Substitutions in a nanobody designed against a putative quinol monooxygenase

The nanobody covered a surface where a helical stretch of the target, a putative quinol monooxygenase from Bacteroidota, lay beside a strand near its C-terminus. Hydrophobic side chains there were interspersed with charged ones. Nothing here was measured: the structures were computed, and every statement about binding was drawn from them.

Target sequence: MPIYLTAVIKSKADYRDEVRETLLNLVTESRKEAACLQYDLYQDDTDPNVFVFQEIWESREALEEHNRQPYLRAFVASFDKLQHDPEVYLTQPIAKAA

Starting nanobody: QVKLEESGGGSVQTGGSLRLTCAASGRRGGLLFIGWFRQAPGKEREFVSGIQEDGTVIGYADSVKGRFTISRDNAKNTVDLQMNSLKPEDTAIYYCAAFFVRIEGGRTIYDKYWGQGTQVTVSS

Co-folded model of the target and the binder:
Amino acid sequence: MPIYLTAVIKSKADYRDEVRETLLNLVTESRKEAACLQYDLYQDDTDPNVFVFQEIWESREALEEHNRQPYLRAFVASFDKLQHDPEVYLTQPIAKAA
Amino acid sequence: QVKLEESGGGSVQTGGSLRLTCAASGRRGGLLFIGWFRQAPGKEREFVSGIQEDGTVIGYADSVKGRFTISRDNAKNTVDLQMNSLKPEDTAIYYCAAFFVRIEGGRTIYDKYWGQGTQVTVSS
């Protein structure tokens, strides 16, 4: 069963460009994983320090394998450049056609 | 319960070397890395380097690349930071840290354990 994941990442102002570069590298590397079904990055229109990932993984195991990758662990090591740790939500689709 | 104990700090002149050791005890699932952070006076704590259980280095801060080397000894359960060509700007409290991940109630949670820190002072 696919896993839907939303992550909200808020950089400190002085580190915004560095954080954005790190997040773009995560997009590049994560999309190479065969079990990654979606890995898209967005920036808030009002607050340029706010970034949002929308991810879909084939399974819980696929997400766990992703969390073990060196590029993700390197991002985790940089959390001090964020206002706080990312807010990460595992979700499921609930919208129906009207 | 995870515990981290640093050793090897001290004072050295510019160009000198020091080797820091982090002894880890206690185990839990979800380990991402064990590594080193540092905090210079008046600055925020910054990542220096980290290493996975399989020996894969997850990175080095740009300011230490080519001068610092991280390594681990799985038999001793230690993680070392070899610091060569030290500069006054390397003066800081160095902390060993272990970062973990778990999923609980549909949330991803990052747990962080810190050592007490060891002072490194590099004089001109």
């Amino acid at each position: 069963m696919p896993i839907y994941l939303t992550a909200v990442i808020k950089s400190k102002a002085d580190y915004r460009d560095e954080v954005r570069e790190t997040l773009l590298n995560l997009v590049t590397e994560s999309r190479k994983e065969a079990a990654c079904l979606q890995y898209d990055l967005y920036q808030d229109d009002t607050d340029p320090n706010v970034f949002v990932f929308q991810e879909i993984w084939e399974s819980r195991e696929a997400l766990e394998e992703h969390n073990r990758q060196p590029y993700l662990r390197a991002f985790v090591a940089s959390f001090d450049k964020l206002q706080h740790d990312p807010e990460v939500y595992l979700t499921q689709p609930i919208a129906k056609a009207a | 319960q995870v515990k981290l104990e640093e050793s090897g700090g001290g004072s050295v002149q510019t160009g000198g070397s020091l080797r820091l050791t982090c002894a880890a005890s206690g185990r839990r699932g979800g380990l991402l890395f064990i590594g080193w952070f540092r905090q210079a006076p008046g600055k925020e704590r910054e990542f220096v380097s980290g290493i996975q259980e399989d020996g894969t280095v997850i990175g080095y801060a740009d300011s230490v690349k080519g001068r610092f080397t991280i390594s681990r000894d799985n038999a001793k359960n230690t993680v070392d930071l070899q610091m060569n060509s030290l500069k006054p700007e390397d003066t800081a409290i160095y902390y060993c840290a272990a970062f973990f991940v778990r999923i609980e109630g549909g949330r991803t949670i990052y747990d962080k354990y810190w050592g007490q820190g060891t002072q490194v002072t590099v004089s001109s």

Numbering runs sequentially along each chain, without an antibody scheme. At the start, the nanobody's CDR1 and CDR2 rested on the target helix around R73, while CDR3 spanned target V76, F79 and the V88 to L90 strand. Each trial altered the parent, meaning the best design up to that point.

Trial 1, T108I/Y110E in CDR3, was predicted to diminish binding greatly. In the parent, T108 lay against target V88, and Y110 against target V76 and F79. The variant could not be placed reliably on the target. Glutamate put a charge where a ring had covered hydrophobic side chains, a plausible cause, though the isoleucine may have contributed.

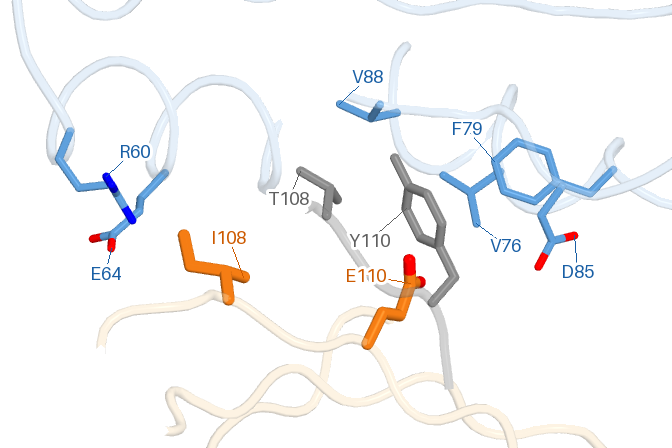
Y110E and T108I laid onto the parent's pose near target V76, F79 and V88, with old side chains gray, new ones orange and target residues blue. Here and below, any dashes link polar atoms that lie close in one sampled model; only those that persist from model to model count as bonds in the text.

Trial 2, Y110V/K112H, was strongly disfavored by the calculation, and no dependable binding mode emerged. Valine kept position 110 hydrophobic but had much less reach toward target V76 and F79. Histidine, mostly neutral, was a poor replacement for the lysine that had formed a salt bridge with target D85. Either change could have mattered.

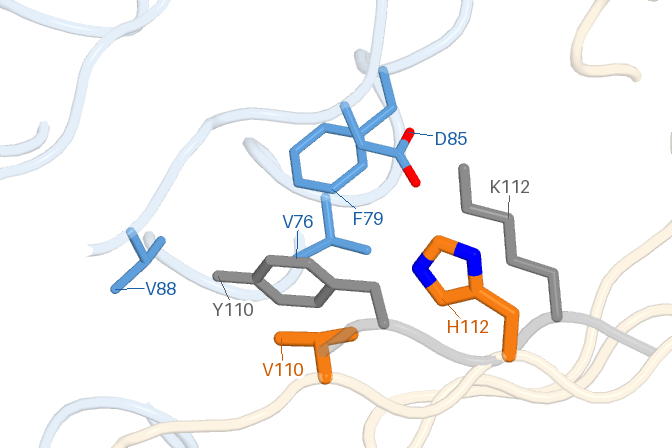
Y110V and K112H with target V76, F79 and D85.

With L31K/Y110M in trial 3, predicted affinity was much lower. L31 in CDR1 had only grazed target R73, and lysine there risked charge repulsion. Methionine offered target V76 and F79 a flexible chain in place of a flat ring. The modelled complex was too uncertain to show which was the problem.

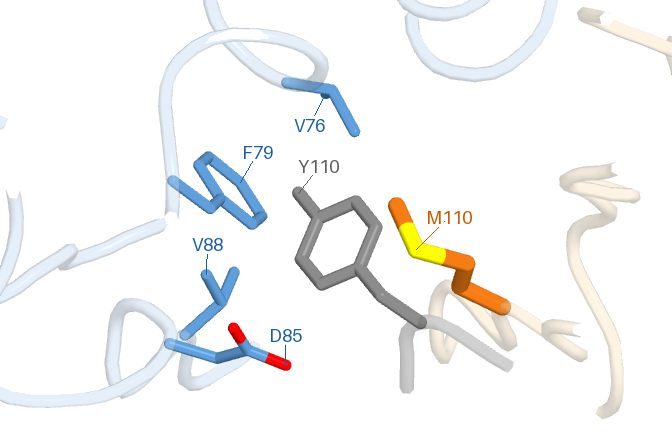
Y110M laid onto the parent's pose beside target V76 and F79.

In trial 4, R107D/Y110H was expected to hurt badly, and the nanobody's position was again unresolved. R107 had rested along target Y89, a contact that short, negative aspartate was unlikely to reproduce. Histidine retained a ring at 110, but a smaller, more polar one that probably suited the hydrophobic patch less well.

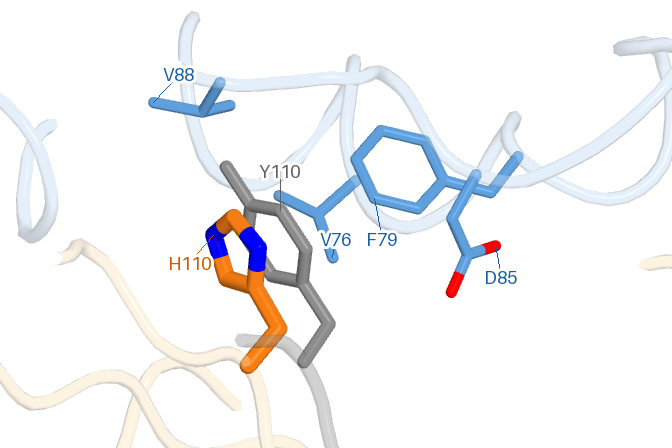
Y110H near target V76, F79, D85 and V88.

For trial 5, T108S/Y110F, predicted affinity was lower. F110 preserved the contacts with target V76 and F79 and also touched target D85. Serine, lacking threonine's methyl group, only brushed target V88, which suggested that position 108 needed some nonpolar bulk.

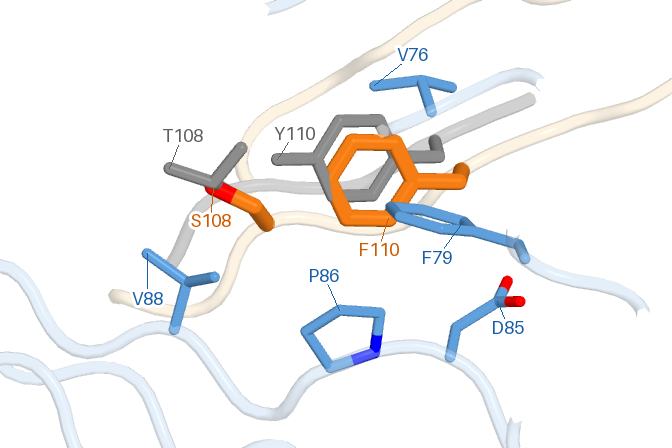
Y110F and T108S with target V76, F79, D85 and V88.

Trial 6, T108V/Y110F, was predicted to boost binding, and became the parent. F110 sat against target V76 and F79 as tyrosine had. V108 contacted both V88 and L90 of the target and added a hydrogen bond between its own backbone and that of V88. Only position 108 differed from trial 5, so valine was clearly favored over serine, probably because it is hydrophobic and suits an extended backbone. The effect of Y110F alone remained unknown.

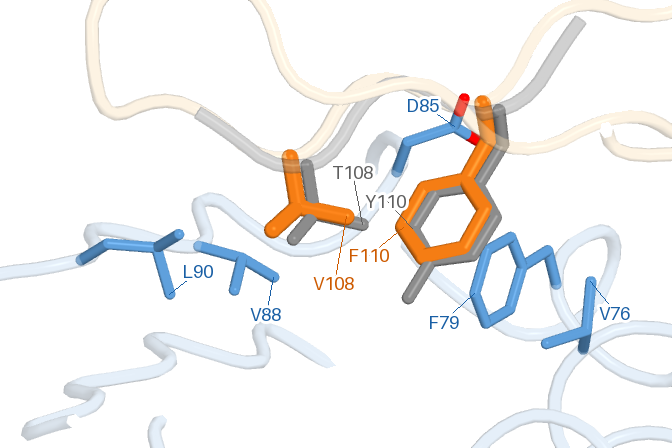
Y110F and T108V with target V76, F79, V88 and L90.

The calculation strongly disfavored F33H/R107F in trial 7 and gave no trustworthy arrangement of the chains. F33 in CDR1 had covered target A77, a small nonpolar site probably less suited to histidine. Phenylalanine at 107 might in principle have stacked on target Y89 in place of arginine, but its effect could not be separated from that of F33H.

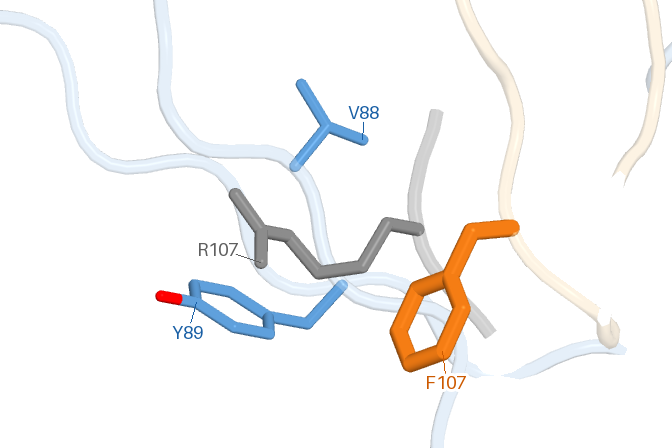
R107F laid onto the parent's pose next to target V88 and Y89.

Trial 8, I58L/F110G, was predicted to diminish binding sharply. I58 in CDR2 had leaned on target R73, and leucine changed its branching while keeping its size. Glycine removed the whole side chain that had covered target V76 and F79. That seemed the likelier cause, although no reliable complex was available to check it.

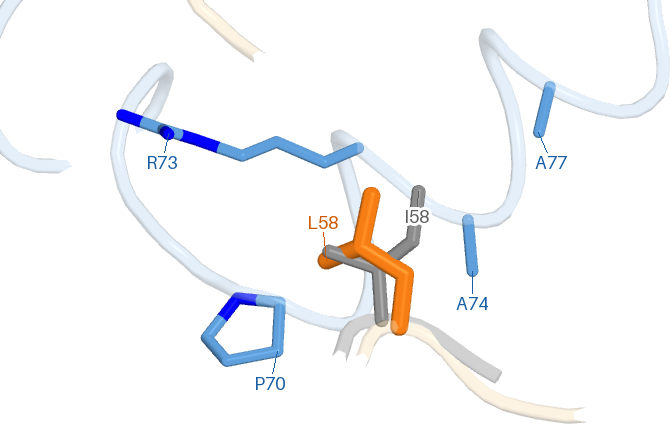
I58L laid onto the parent's pose near target P70, R73, A74 and A77.

Predicted affinity was higher for T56R/K112R in trial 9, and both substitutions were carried forward. In CDR2, R56 kept threonine's contact with target P70 and reached the backbone of target R68 with a hydrogen bond. R112 maintained the salt bridge to target D85, which F110 now also touched. Arginine's length and multiple hydrogen bond donors may have helped at either site. The gain came despite the loss of the bridge from framework E44 to target K12 and of the I103 and G106 contacts with target L90.

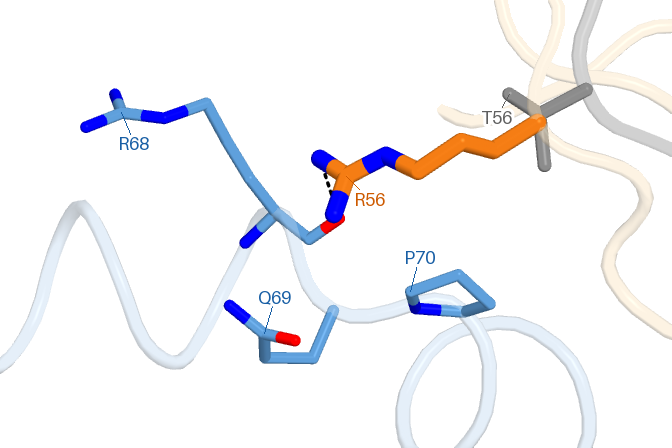
T56R with target R68, Q69 and P70.

Trial 10, V57A/I58T, was expected to hurt considerably. A57 lost valine's faint touch on target P70. I58 had spanned target P70, R73 and A74, whereas the smaller, more polar threonine reached only R73. Nanobody Q52 and R56 also lost their hydrogen bonds to the target R68 backbone, and L32 its packing on target R73. A Q52 hydrogen bond to target R73 and restored contacts with target L90 apparently did not compensate.

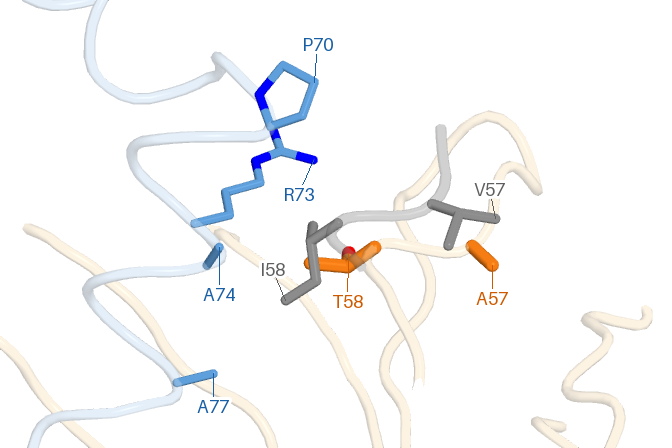
I58T and V57A with target P70, R73, A74 and A77.

In trial 11, I34T/E53Y, predicted affinity was far lower. Neither position, in CDR1 and CDR2 respectively, touched the target consistently before or after, so the contacts did not explain the result. Position 34 usually points into a nanobody's core, where a polar threonine might have unsettled the neighboring loop.

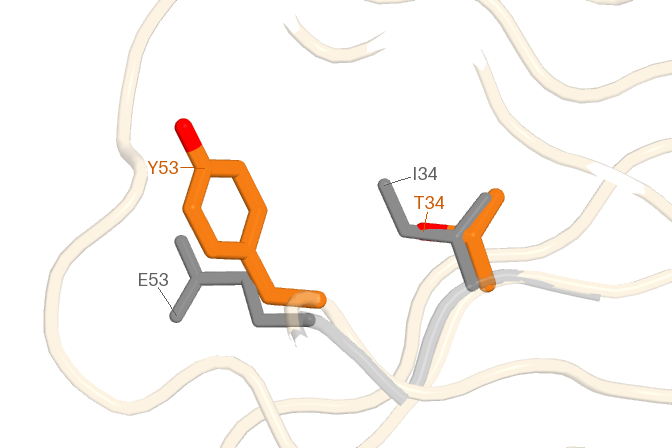
I34T and E53Y, with no target residue close enough to be drawn.

Q52R/R56T, trial 12, was heavily disfavored by the calculation, which found no convincing placement. Both parent residues had hydrogen bonded to the target R68 backbone, with Q52 also against target R73 and R56 against target P70. Threonine at 56 had been compatible with earlier parents, so suspicion fell more on R52, a positive charge brought up beside target R73.

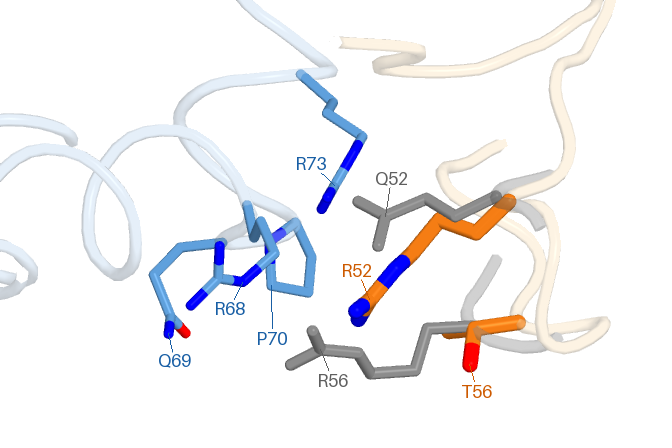
Q52R and R56T with target R68, P70 and R73.

Trial 13, G29D/G105P, was predicted to diminish binding substantially. Neither site, in CDR1 and CDR3 respectively, had a lasting target contact in either design, but replacing glycine can restrict a loop's shape. Nanobody Q52 and R56 let go of target R68, and I58 of target P70. Meanwhile E44 regained target K12, I103 met target R60, and G106 recovered its backbone bond with target L90. These mixed shifts gave no clear explanation.

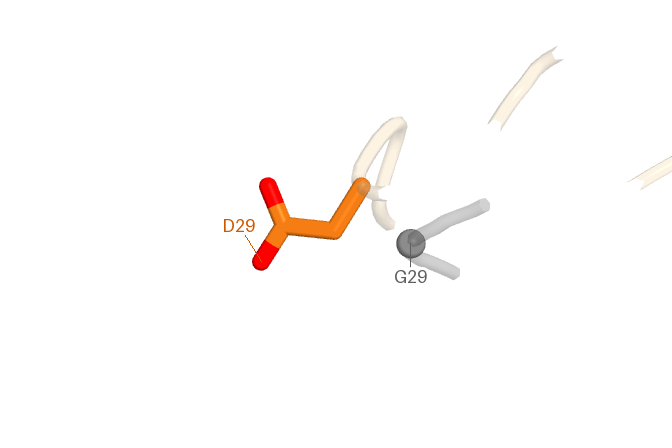
G29D, with no target residue near enough to be drawn.

F99A/G105P in trial 14 was favored by the calculation and became the parent. F99 in CDR3 had pressed on target V76, which alanine hardly reached, and P105 made no steady contact. Nanobody F33 now contacted target V76, while framework E44 and R45 formed salt bridges with target K12 and D80. Q52 and R56 lost target R68, and R56 also left target P70. Removing the large ring may have let the nanobody settle differently. Since G105P was shared with trial 13, the contrast pointed to a benefit from F99A, a cost from G29D, or both.

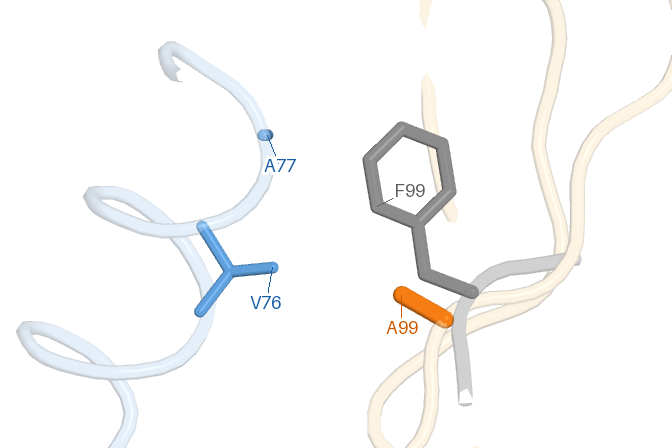
F99A beside target V76 and A77.

Trial 15, F33V/I103A, was expected to hurt severely, and the complex was poorly defined. F33 had covered target V76 and A77. I103 had lain against target R60 and L63, with a backbone hydrogen bond to R60. Both replacements were smaller, so hydrophobic contact was probably lost in two separate regions.

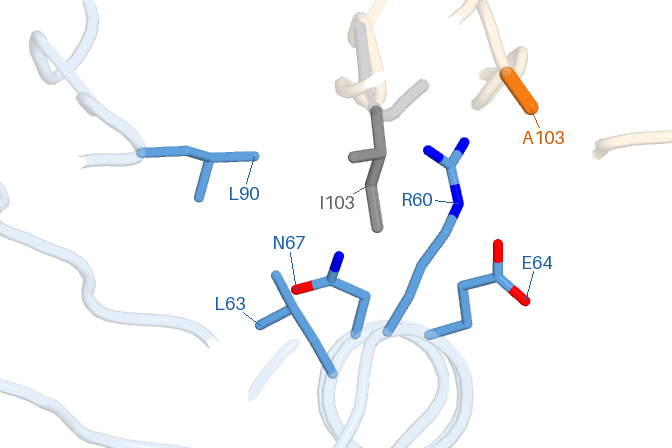
I103A laid onto the parent's pose near target R60 and L63.

Predicted affinity was much lower with E53Q/V108Y in trial 16, which yielded no credible bound structure. E53 had no regular partner on the target. V108 had fitted against target V88 and L90 while pairing with the V88 backbone, and tyrosine was plausibly too large for that space, though E53Q could not be ruled out.

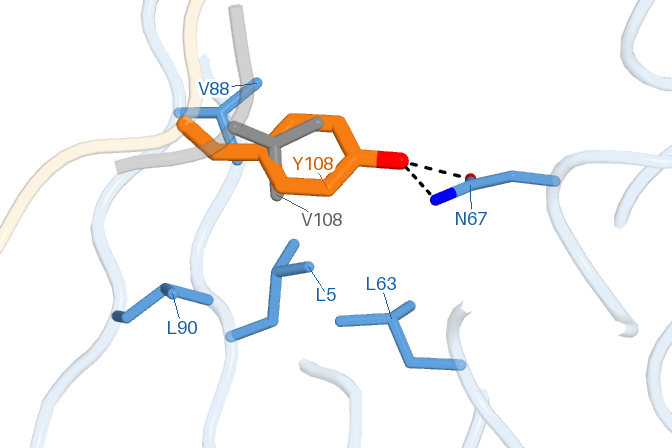
V108Y with target L5, L63, N67, V88 and L90.

The best design overall came from trial 14. It carried T56R/F99A/G105P/T108V/Y110F/K112R, had a confidently modelled interface, and was predicted to bind far better than the starting nanobody.

Final nanobody: QVKLEESGGGSVQTGGSLRLTCAASGRRGGLLFIGWFRQAPGKEREFVSGIQEDGRVIGYADSVKGRFTISRDNAKNTVDLQMNSLKPEDTAIYYCAAAFVRIEPGRVIFDRYWGQGTQVTVSS

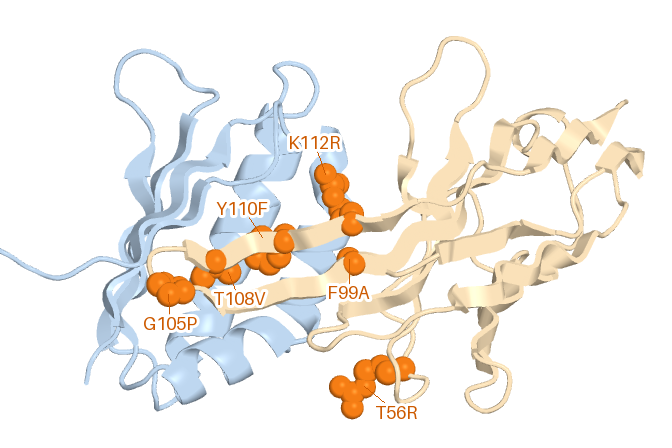
The whole final complex, with the target pale blue, the nanobody pale orange and the side chains that differ from the start as orange spheres.

For this target, the predictions favored an aromatic ring at nanobody position 110, covering target L72, V76 and F79, and a compact hydrophobic valine at 108, against target V88 and L90. Backbone hydrogen bonds from V108 and G106 held CDR3 along that strand, with R107 on target Y89. The favored design also kept sizeable hydrophobic side chains at 32, 33, 58 and 103 against the target's helical surface, framework F37 and F47 over target A77, and neutral Q52 at target R73. Position 99 could be small. Complementary charges completed the interface: nanobody R112 with target D80 and D85, R45 with target D80, and E44 with target K12.

The calculation disfavored variants that replaced the six-membered ring at 110, put serine or tyrosine at 108, shrank 33, 58 or 103, or placed arginine at 52. Because substitutions always came in pairs, most of these warnings apply to the pair and only tentatively to a single position.